Engineer: What surface does this nanobody cover, and how far can I trust the binding effects?
The target is a methyltransferase type 11 domain-containing protein from Betaproteobacteria: MPDTSPSQITLPFAGADERAFSAPRPHARLSRLARSLSRWRERQLVRRALALADAPTLVLDLHAADGQYRPVLAEKPNRVIVTAGSAAGLGALPDGAVDCVVCLRCMDGMGGSGHRLALLHELKRVTRDTAIVSSGGDAGGRDFAAAGFRILGQLDFLPLCSPRRLYVLRKFEL
The starting binder is: QVQLVESGGGLVQAGGSLRLSCAASGSSFNSPVMGWYRQAPGKQRELVAAIWSTGAKNYADSVKGRFTLSRDNAKNTVYLQMNSLKPEDTAVYYCNVLNRPGYWGQGTQVTVSS

Structure prediction before any mutation:
């Protein structure tokens, strides 16, 4: 029996986090090209982050309403991708439900360290091993450690040009 | 090592129902998540439903609303109730643990005639 076929489940998201945006600026063509290159770069970083997370098999992709990372996640045969529209639904999952949580946009716009720390605690509960998260400035390392994660790696989106980083985190053992 | 045995398949007319069973044998049935997969001839195996040890459930869009997953921990058995069956549901159905897919069983054939 072949056991290398990819397996994916995608759940519909309730109301994607598409808050009203300002209209695009008059140079929309250049903005789209820049966004496409940015998304391509981000996918390269996610691929590297997954390798640092030891190529996890069961992955929760949080806030994946547009499926942006699906092509990268689907590159590993037999990977199971579970998607969720918000962190609010994570309470239905058992402790250690997945091997890795990918949470690249769910921290955007969080008001303070308290909200970020609460999310990180829930991610630690849900993953049995690793998490891949992003931060757009202050490294947040204090929050990672407080939630029970150590950093396996940091990946800069555009060194010297952007403060955005992807962090590959692993649960403390014990 | 856990051995998973599928049963309950058969031939049914479109619109009909079948209930598949996945019985675990061996010493441990404590996986946090189990699922049903299906593979039609010439297609890749796809995951159609998953059930977590908490009772939470996830379904593929193609079967949502028609298939219902349940778990009887006392009998170490996972069930897939398939209603409103369509010819495109024709496949061999397999169960497995999601986070450590091991060896696949023989599966159970489901054939839906129009």
């Amino acid at each position: 029996m072949p056991d290398t076929s990819p397996s994916q489940i995608t759940l519909p998201f309730a109301g994607a986090d598409e808050r009203a945006f300002s209209a695009p600026r008059p140079h929309a063509r250049l903005s789209r090209l820049a966004r496409s290159l940015s998304r391509w770069r981000e996918r390269q970083l996610v691929r590297r982050a997954l390798a640092l997370a030891d190529a996890p098999t069961l992955v929760l992709d949080l806030h994946a309403a547009d499926g942006q990372y699906r092509p990268v996640l689907a590159e590993k045969p037999n990977r199971v991708i579970v998607t969720a529209g918000s962190a609010a639904g994570l309470g239905a999952l058992p402790d250690g439900a997945v091997d890795c949580v990918v949470c690249l946009r769910c921290m955007d716009g969080m008001g303070g360290s308290g909200h970020r720390l609460a999310l990180l605690h829930e991610l630690k509960r849900v993953t049995r091993d690793t998490a891949i998260v992003s931060s757009g400035g202050d490294a947040g390392g204090r929050d990672f450690a407080a939630a029970g994660f150590r950093i396996l790696g940091q990946l800069d989106f555009l060194p010297l040009c952007s403060p955005r980083r992807l962090y590959v985190l692993r649960k403390f053992e014990l | 090592q856990v051995q998973l045995v599928e049963s309950g398949g058969g031939l049914v007319q479109a619109g009909g129902s079948l209930r598949l069973s996945c019985a675990a044998s061996g010493s441990s049935f404590n996986s946090p998540v189990m699922g049903w997969y299906r593979q039609a001839p010439g297609k890749q195996r796809e995951l159609v439903a998953a059930i977590w040890s908490t009772g939470a459930k996830n379904y593929a869009d193609s079967v949502k609303g028609r298939f219902t997953l349940s778990r009887d921990n006392a009998k170490n058995t996972v069930y897939l109730q398939m209603n409103s069956l369509k010819p495109e549901d024709t496949a061999v159905y397999y169960c497995n643990v999601l986070n450590r897919p091991g060896y696949w069983g023989q599966g159970t054939q489901v054939t839906v005639s129009s």

Analyst: It covers a largely hydrophobic patch of strands and loops, including a stretch near the target's N-terminus. Every structure and binding effect here is computed, not measured. Residues are numbered sequentially along each chain, not by an antibody scheme.

Engineer: Binder Asn58, in CDR2, rests against target Ile9 and Leu11. Would Asn58Phe bind any differently from the starting design?

Analyst: Yes, far more weakly in the prediction, with no reliable bound arrangement. A phenyl ring may be too bulky beside that target strand. The starting design remains the parent, the best so far on which each trial builds.

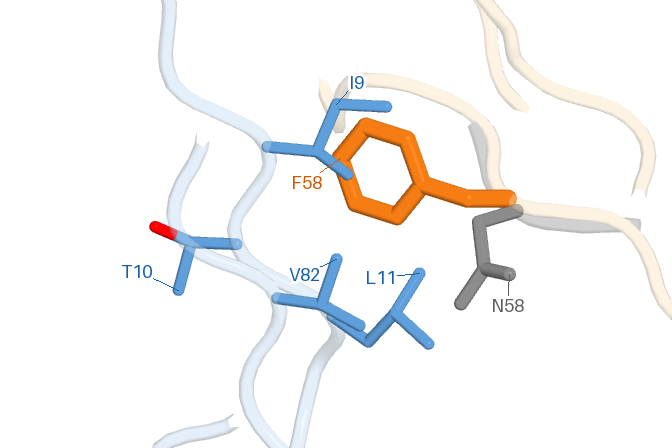
Asn58Phe laid onto the parent's pose, with the old side chain gray, the new one orange and target Ile9, Thr10, Leu11 and Val82 blue. In every panel, a dashed line is a polar contact in that particular model; only those that persist from model to model count as bonds in the text.

Engineer: Binder Asn99, in CDR3, touches target Leu58. Before I order Asn99His, does it hurt binding?

Analyst: No, it is predicted to be essentially neutral. The histidine hydrogen-bonds to target Asp99 and Arg128 and leans against that arginine, but the Leu58 contact goes. The exchange seems to be an even one, and the parent stays.

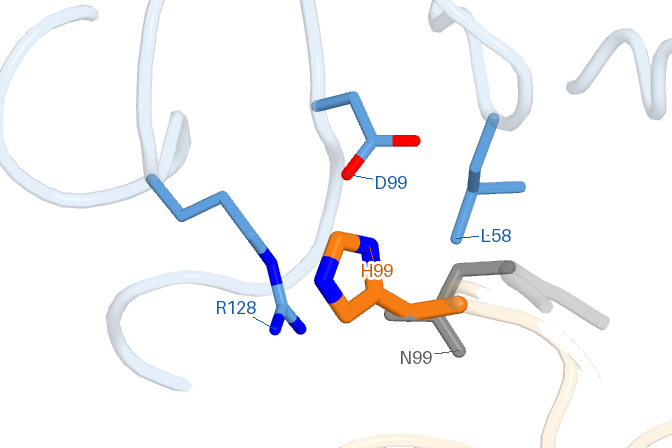
Asn99His with target Leu58, Asp99 and Arg128.

Engineer: Binder Arg100, also in CDR3, has no persistent target contact. Does Arg100Glu strengthen or weaken the complex?

Analyst: It greatly weakens the modelled complex, leaving no dependable pose. The contacts don't explain this, especially as nearby target Arg128 might be expected to welcome a negative charge.

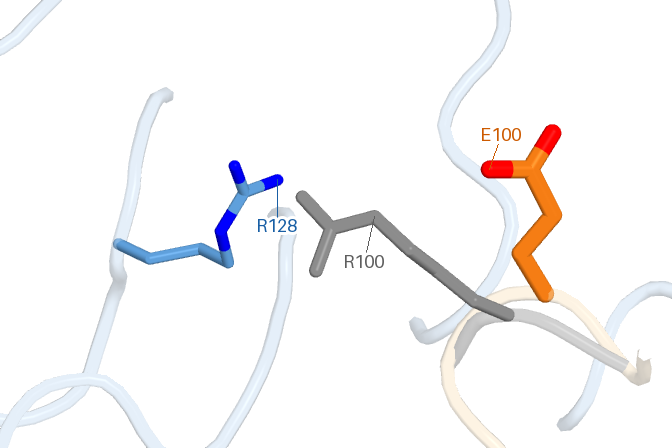
Arg100Glu laid onto the parent's pose, with target Arg128.

Engineer: Binder Leu98 in CDR3 sits against target Val80. Would Leu98His change how well it binds?

Analyst: Yes, predicted binding is much weaker, and the binder's placement becomes uncertain. Leucine against valine is a natural hydrophobic pairing, and a flat, polar imidazole probably pays to shed water there without fitting as well.

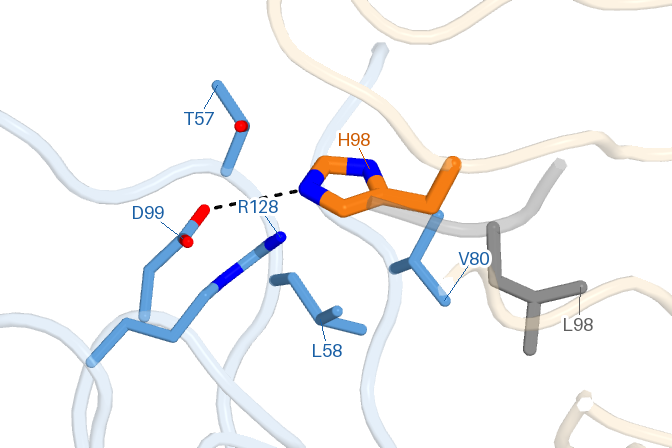
Leu98His with target Thr57, Leu58, Val80, Asp99 and Arg128.

Engineer: Binder Ala56, in CDR2, contacts target Ala92. Before Ala56Phe goes on the order sheet, does it cost any binding?

Analyst: No, computed binding is about the same. The ring reaches target Leu11 and Pro12 but gives up Ala92, apparently trading one nonpolar contact area for another. The mutation isn't carried forward.

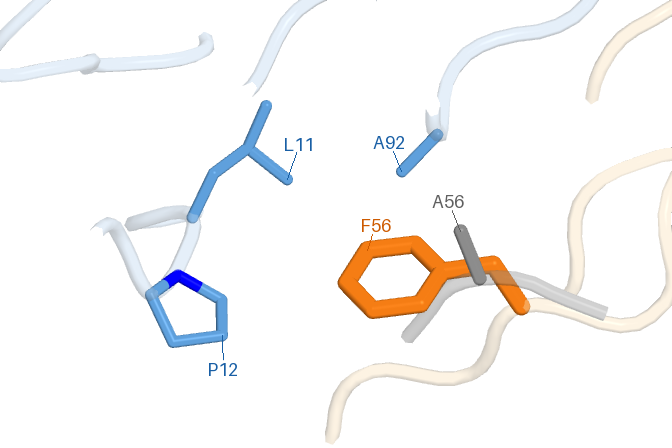
Ala56Phe with target Leu11, Pro12 and Ala92.

Engineer: Binder Ser53 in CDR2 only grazes target Pro94. Does Ser53Trp make the complex stronger or weaker?

Analyst: Far weaker, by prediction, and no convincing pose emerges. Light contact need not mean spare room: an indole could crowd the target loop or distort CDR2, where neighbouring binder Trp52 lies against a cluster of hydrophobic target residues.

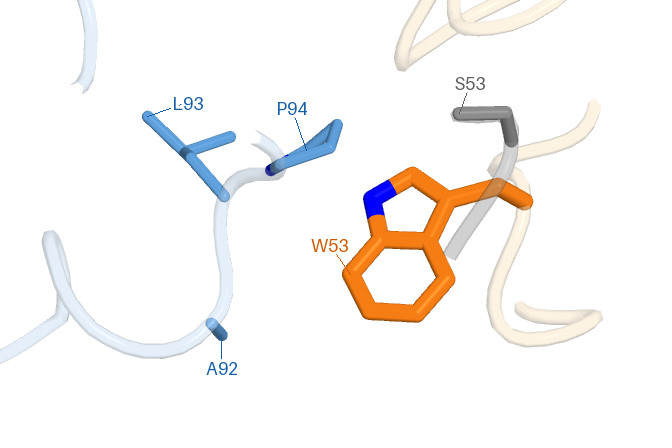
Ser53Trp with target Ala92, Leu93 and Pro94.

Engineer: Binder Val33, in CDR1, brushes target Leu58 and Ala97, while binder Ala56 meets target Ala92. Would Val33Asp/Ala56Asp bind differently from the parent?

Analyst: Yes, it is expected to bind much more weakly, and it cannot be placed with confidence. Burying carboxylates against nonpolar residues is probably costly, though this trial can't divide the blame between the mutations.

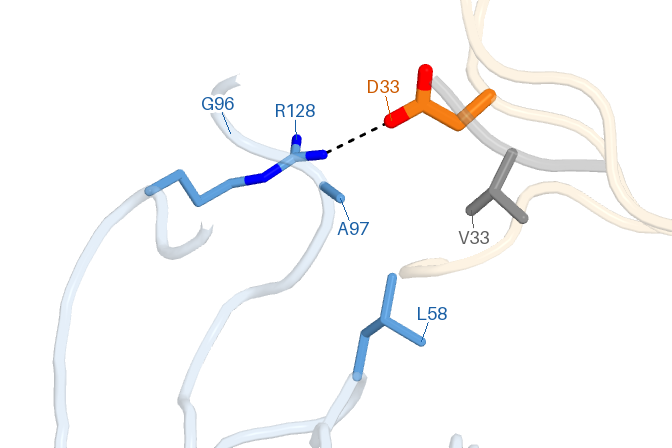
Val33Asp with target Leu58, Gly96, Ala97 and Arg128.

Engineer: Binder Thr54 in CDR2 hydrogen-bonds to the backbone of target Ala92 and rests on Pro94. Binder Pro101 in CDR3 just reaches target Thr57. If I order Thr54Asp/Pro101Ile, does binding suffer?

Analyst: Yes, predicted binding suffers badly, with no trustworthy pose. Charged aspartate can't donate a hydrogen bond as threonine can, and replacing proline may loosen CDR3. Either or both could be responsible.

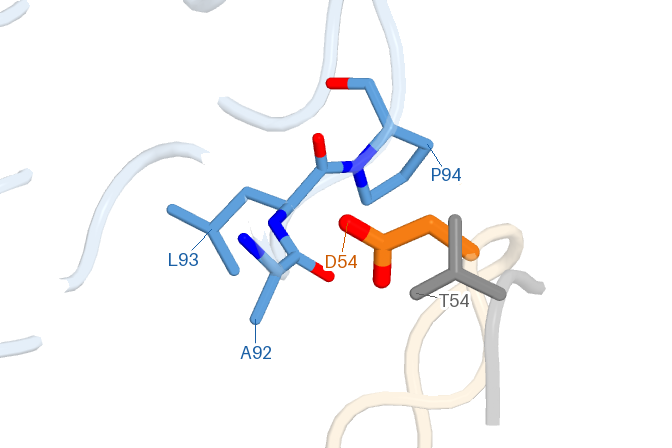
Thr54Asp laid onto the parent's pose, with target Ala92, Leu93 and Pro94.

Engineer: Take that same threonine, against target Ala92 and Pro94. Does Thr54Ser alone strengthen or weaken the complex?

Analyst: It weakens the predicted complex, and the pose is again uncertain. Serine retains the hydroxyl but lacks the methyl group, which may help fill the space by Pro94 or orient the hydrogen bond.

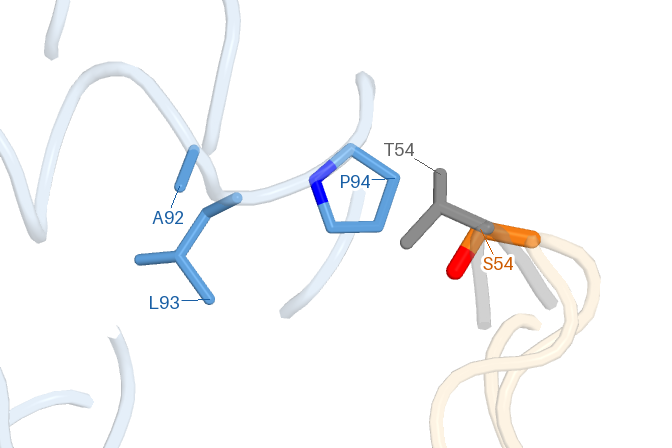
Thr54Ser with target Ala92, Leu93 and Pro94.

Engineer: Binder Thr54 and Ala56 both touch target Ala92, and the threonine also meets Pro94. Would Thr54Tyr/Ala56Tyr leave binding any different?

Analyst: Yes, computed binding is far weaker, without a credible bound arrangement. One or both rings may crowd this part of the interface, but this pair alone can't say which.

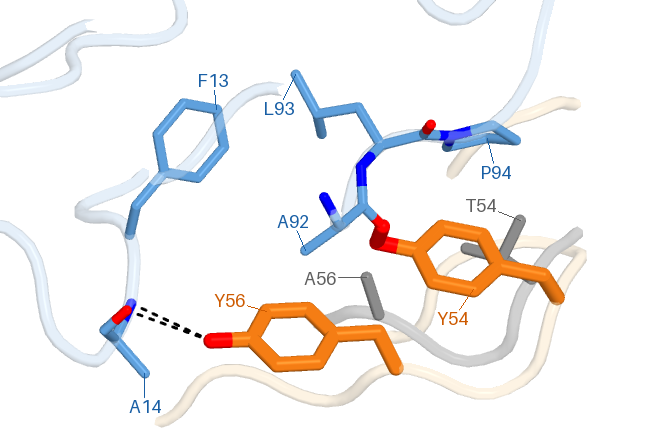
Thr54Tyr/Ala56Tyr with target Phe13, Ala14, Ala92, Leu93 and Pro94.

Engineer: Binder Val33 makes only glancing contact with target Leu58 and Ala97. Before I order Val33Tyr, does it hurt?

Analyst: Yes, the predicted loss is large, and no clear pose remains. Tyrosine is probably too big for the gap. Together with the aspartate pair, this suggests that a compact nonpolar residue suits the position.

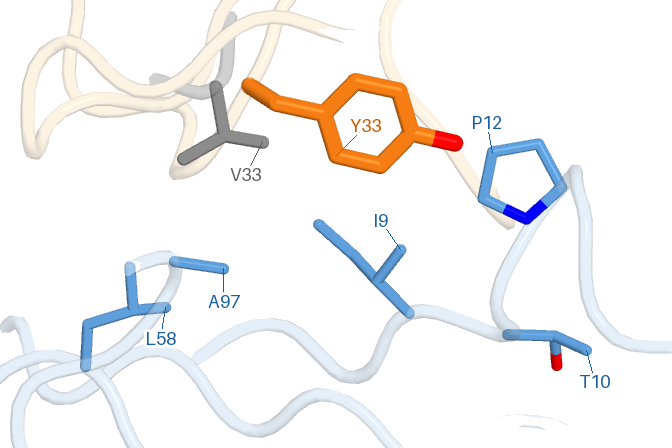
Val33Tyr with target Ile9, Thr10, Pro12, Leu58 and Ala97.

Engineer: Binder Ala56 still sits against target Ala92. Does Ala56Tyr by itself strengthen or weaken the complex?

Analyst: It strengthens the modelled complex and becomes the new parent. Tyrosine keeps Ala92 while reaching target Leu11, Pro12 and Phe13, bridging the two sides of the patch. Phenylalanine is neutral here, so the hydroxyl seems to matter, perhaps through reach or ring placement, as no hydrogen bond to the target appears. This also points to Thr54Tyr as the damaging mutation in the double tyrosine variant.

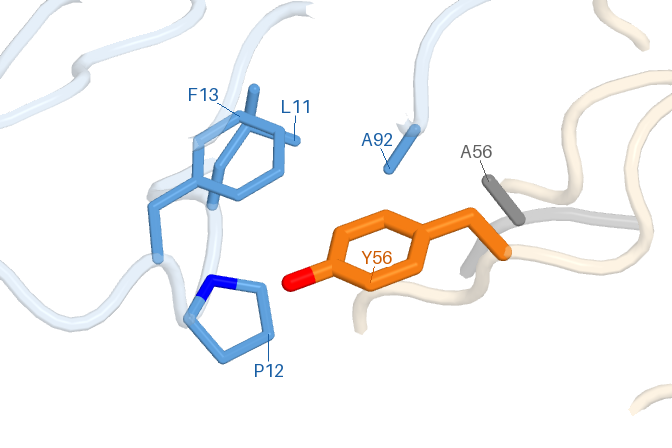
Ala56Tyr with target Leu11, Pro12, Phe13 and Ala92.

Engineer: Binder Thr54 bonds to the target's Ala92 backbone and touches Pro94, whereas binder Lys57, also in CDR2, has no lasting contact. Would Thr54Asn/Lys57Arg bind differently from this parent?

Analyst: Yes, more strongly in the prediction, and both mutations are carried forward. Asn54 preserves the threonine's contacts, and Arg57 still has no steady partner. Binder Trp52 gains a hydrogen bond to the backbone of target Ala97 and binder Tyr56 reaches target Leu93, while binder Pro32 loses touch with Ala97. CDR2 may be settling more snugly, but neither mutation can take the credit alone.

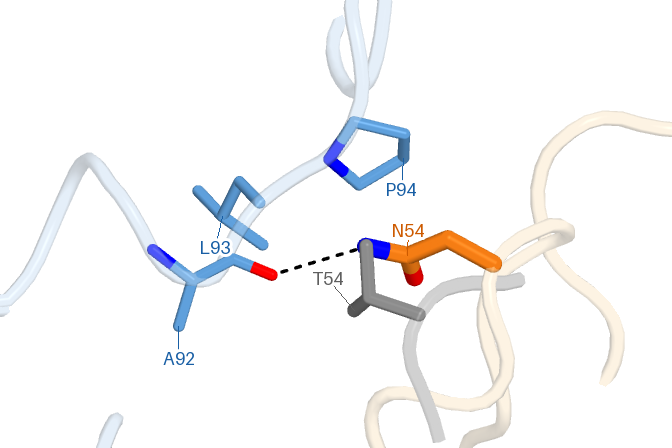
Thr54Asn with target Ala92, Leu93 and Pro94.

Engineer: Binder Tyr59, at the end of CDR2, skims target Ile9. Before I add Tyr59Phe to the order, does it harm binding?

Analyst: No, it is expected to be essentially neutral, so the parent keeps tyrosine. Phenylalanine makes no consistent target contact, and binder Gln44 stops resting against target Ser5. The hydroxyl here apparently contributes little.

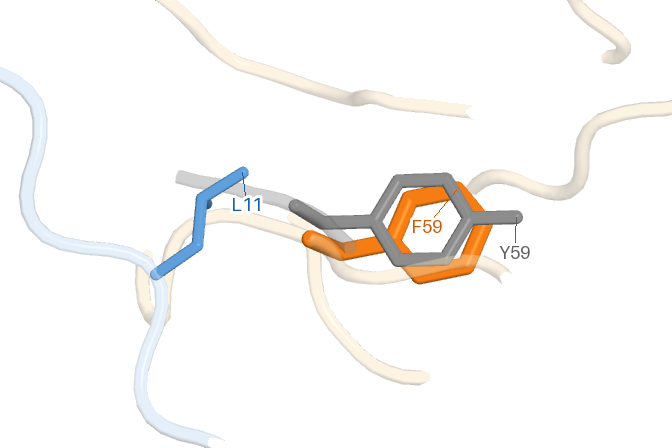
Tyr59Phe with target Leu11.

Engineer: In this parent, binder Asn58 lies against target Ile9 and Leu11 and hydrogen-bonds to the Thr10 backbone. Does Asn58Ala strengthen or weaken the complex?

Analyst: It strengthens the predicted complex and joins the parent. Alanine keeps only the Ile9 contact, but binder Trp52 now reaches target Leu11, and binder framework residue Arg45 hydrogen-bonds to target Thr4. A small side chain may let the target strand settle closer, outweighing the lost hydrogen bond. That would also fit the large predicted loss with phenylalanine.

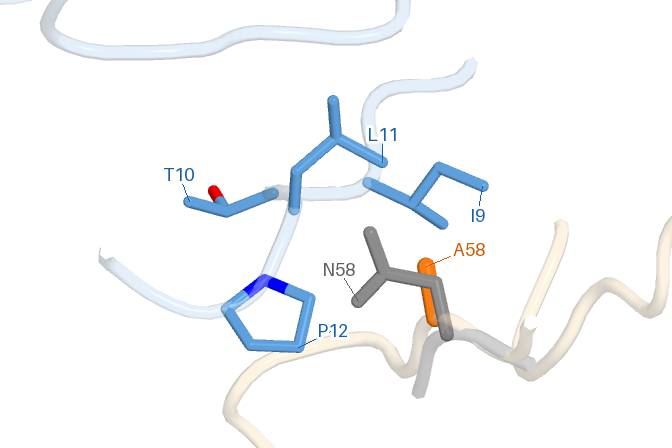
Asn58Ala with target Ile9, Thr10, Leu11 and Pro12.

Engineer: Binder Tyr59 now lightly touches target Ile9 and Thr10. Would Tyr59Ile bind any differently?

Analyst: Yes, it is predicted to bind more strongly, and it is kept. Isoleucine itself only grazes Ile9. Binder Arg45 exchanges its bond to target Thr4 for a backbone hydrogen bond and packing with Asp3, and binder Pro101 settles against target Thr57. The local contacts don't explain the gain. Unlike either aromatic residue, isoleucine is beta-branched, which might steady the binder's strand.

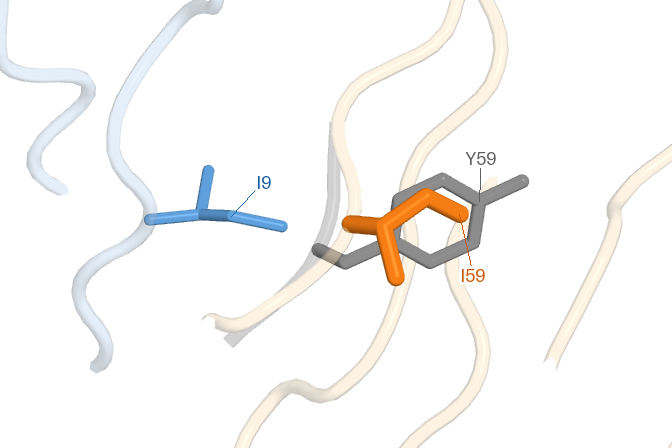
Tyr59Ile with target Ile9.

Engineer: Which design comes out best overall?

Analyst: The one carrying Thr54Asn/Ala56Tyr/Lys57Arg/Asn58Ala/Tyr59Ile. It is predicted to bind far better than the start, and its interface is modelled with confidence.
Its sequence is: QVQLVESGGGLVQAGGSLRLSCAASGSSFNSPVMGWYRQAPGKQRELVAAIWSNGYRAIADSVKGRFTLSRDNAKNTVYLQMNSLKPEDTAVYYCNVLNRPGYWGQGTQVTVSS

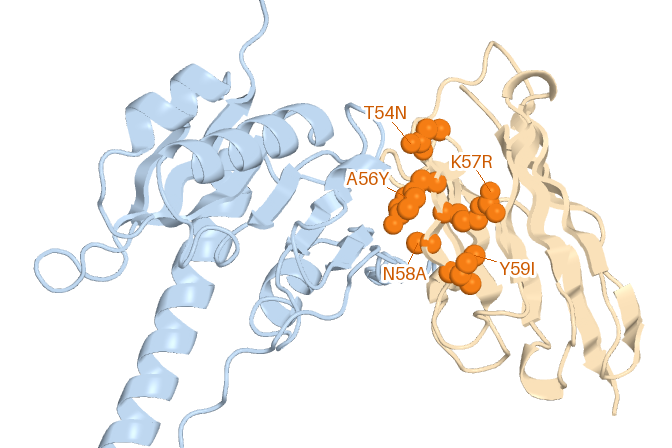
The whole final complex, with the target pale blue, the binder pale orange and the side chains that differ from the start as orange spheres.

Engineer: So what does this target want from a binder?

Analyst: The predictions favor a hydrophobic interface centred on CDR2, supported by hydrogen bonds to the target backbone. In the final design, binder Trp52 lies against target Leu11, Val82, Leu93, Pro94 and Ala97, and bonds to the Ala97 backbone. Binder position 54 suits a modest, neutral hydrogen-bond donor that reaches target Ala92 and covers Pro94, such as asparagine or threonine. Binder position 56 favors tyrosine, spanning target Pro12, Ala92 and Leu93. Position 58 favors a small alanine beside target Ile9 and Leu11, and 59 favors isoleucine, probably indirectly.

Around that centre, binder Leu98 supplies an aliphatic contact with target Leu58 and Val80, while binder Asn99, where histidine is tolerated, also meets Leu58. Binder Pro101 rests on target Thr57 and Asn78. The binder's framework holds the target's N-terminal stretch, with Gln44 on Ser5, Arg45 on Asp3, and Leu47 on Ser7 and Ile9.

The predictions disfavor large rings at binder positions 33, 53, 54 and 58, serine at 54 and histidine at 98. Aspartates facing the nonpolar patch also look unfavorable, though they appear only in paired mutations. And they favor keeping binder Arg100 over a glutamate, even though it sits near the like charge of target Arg128.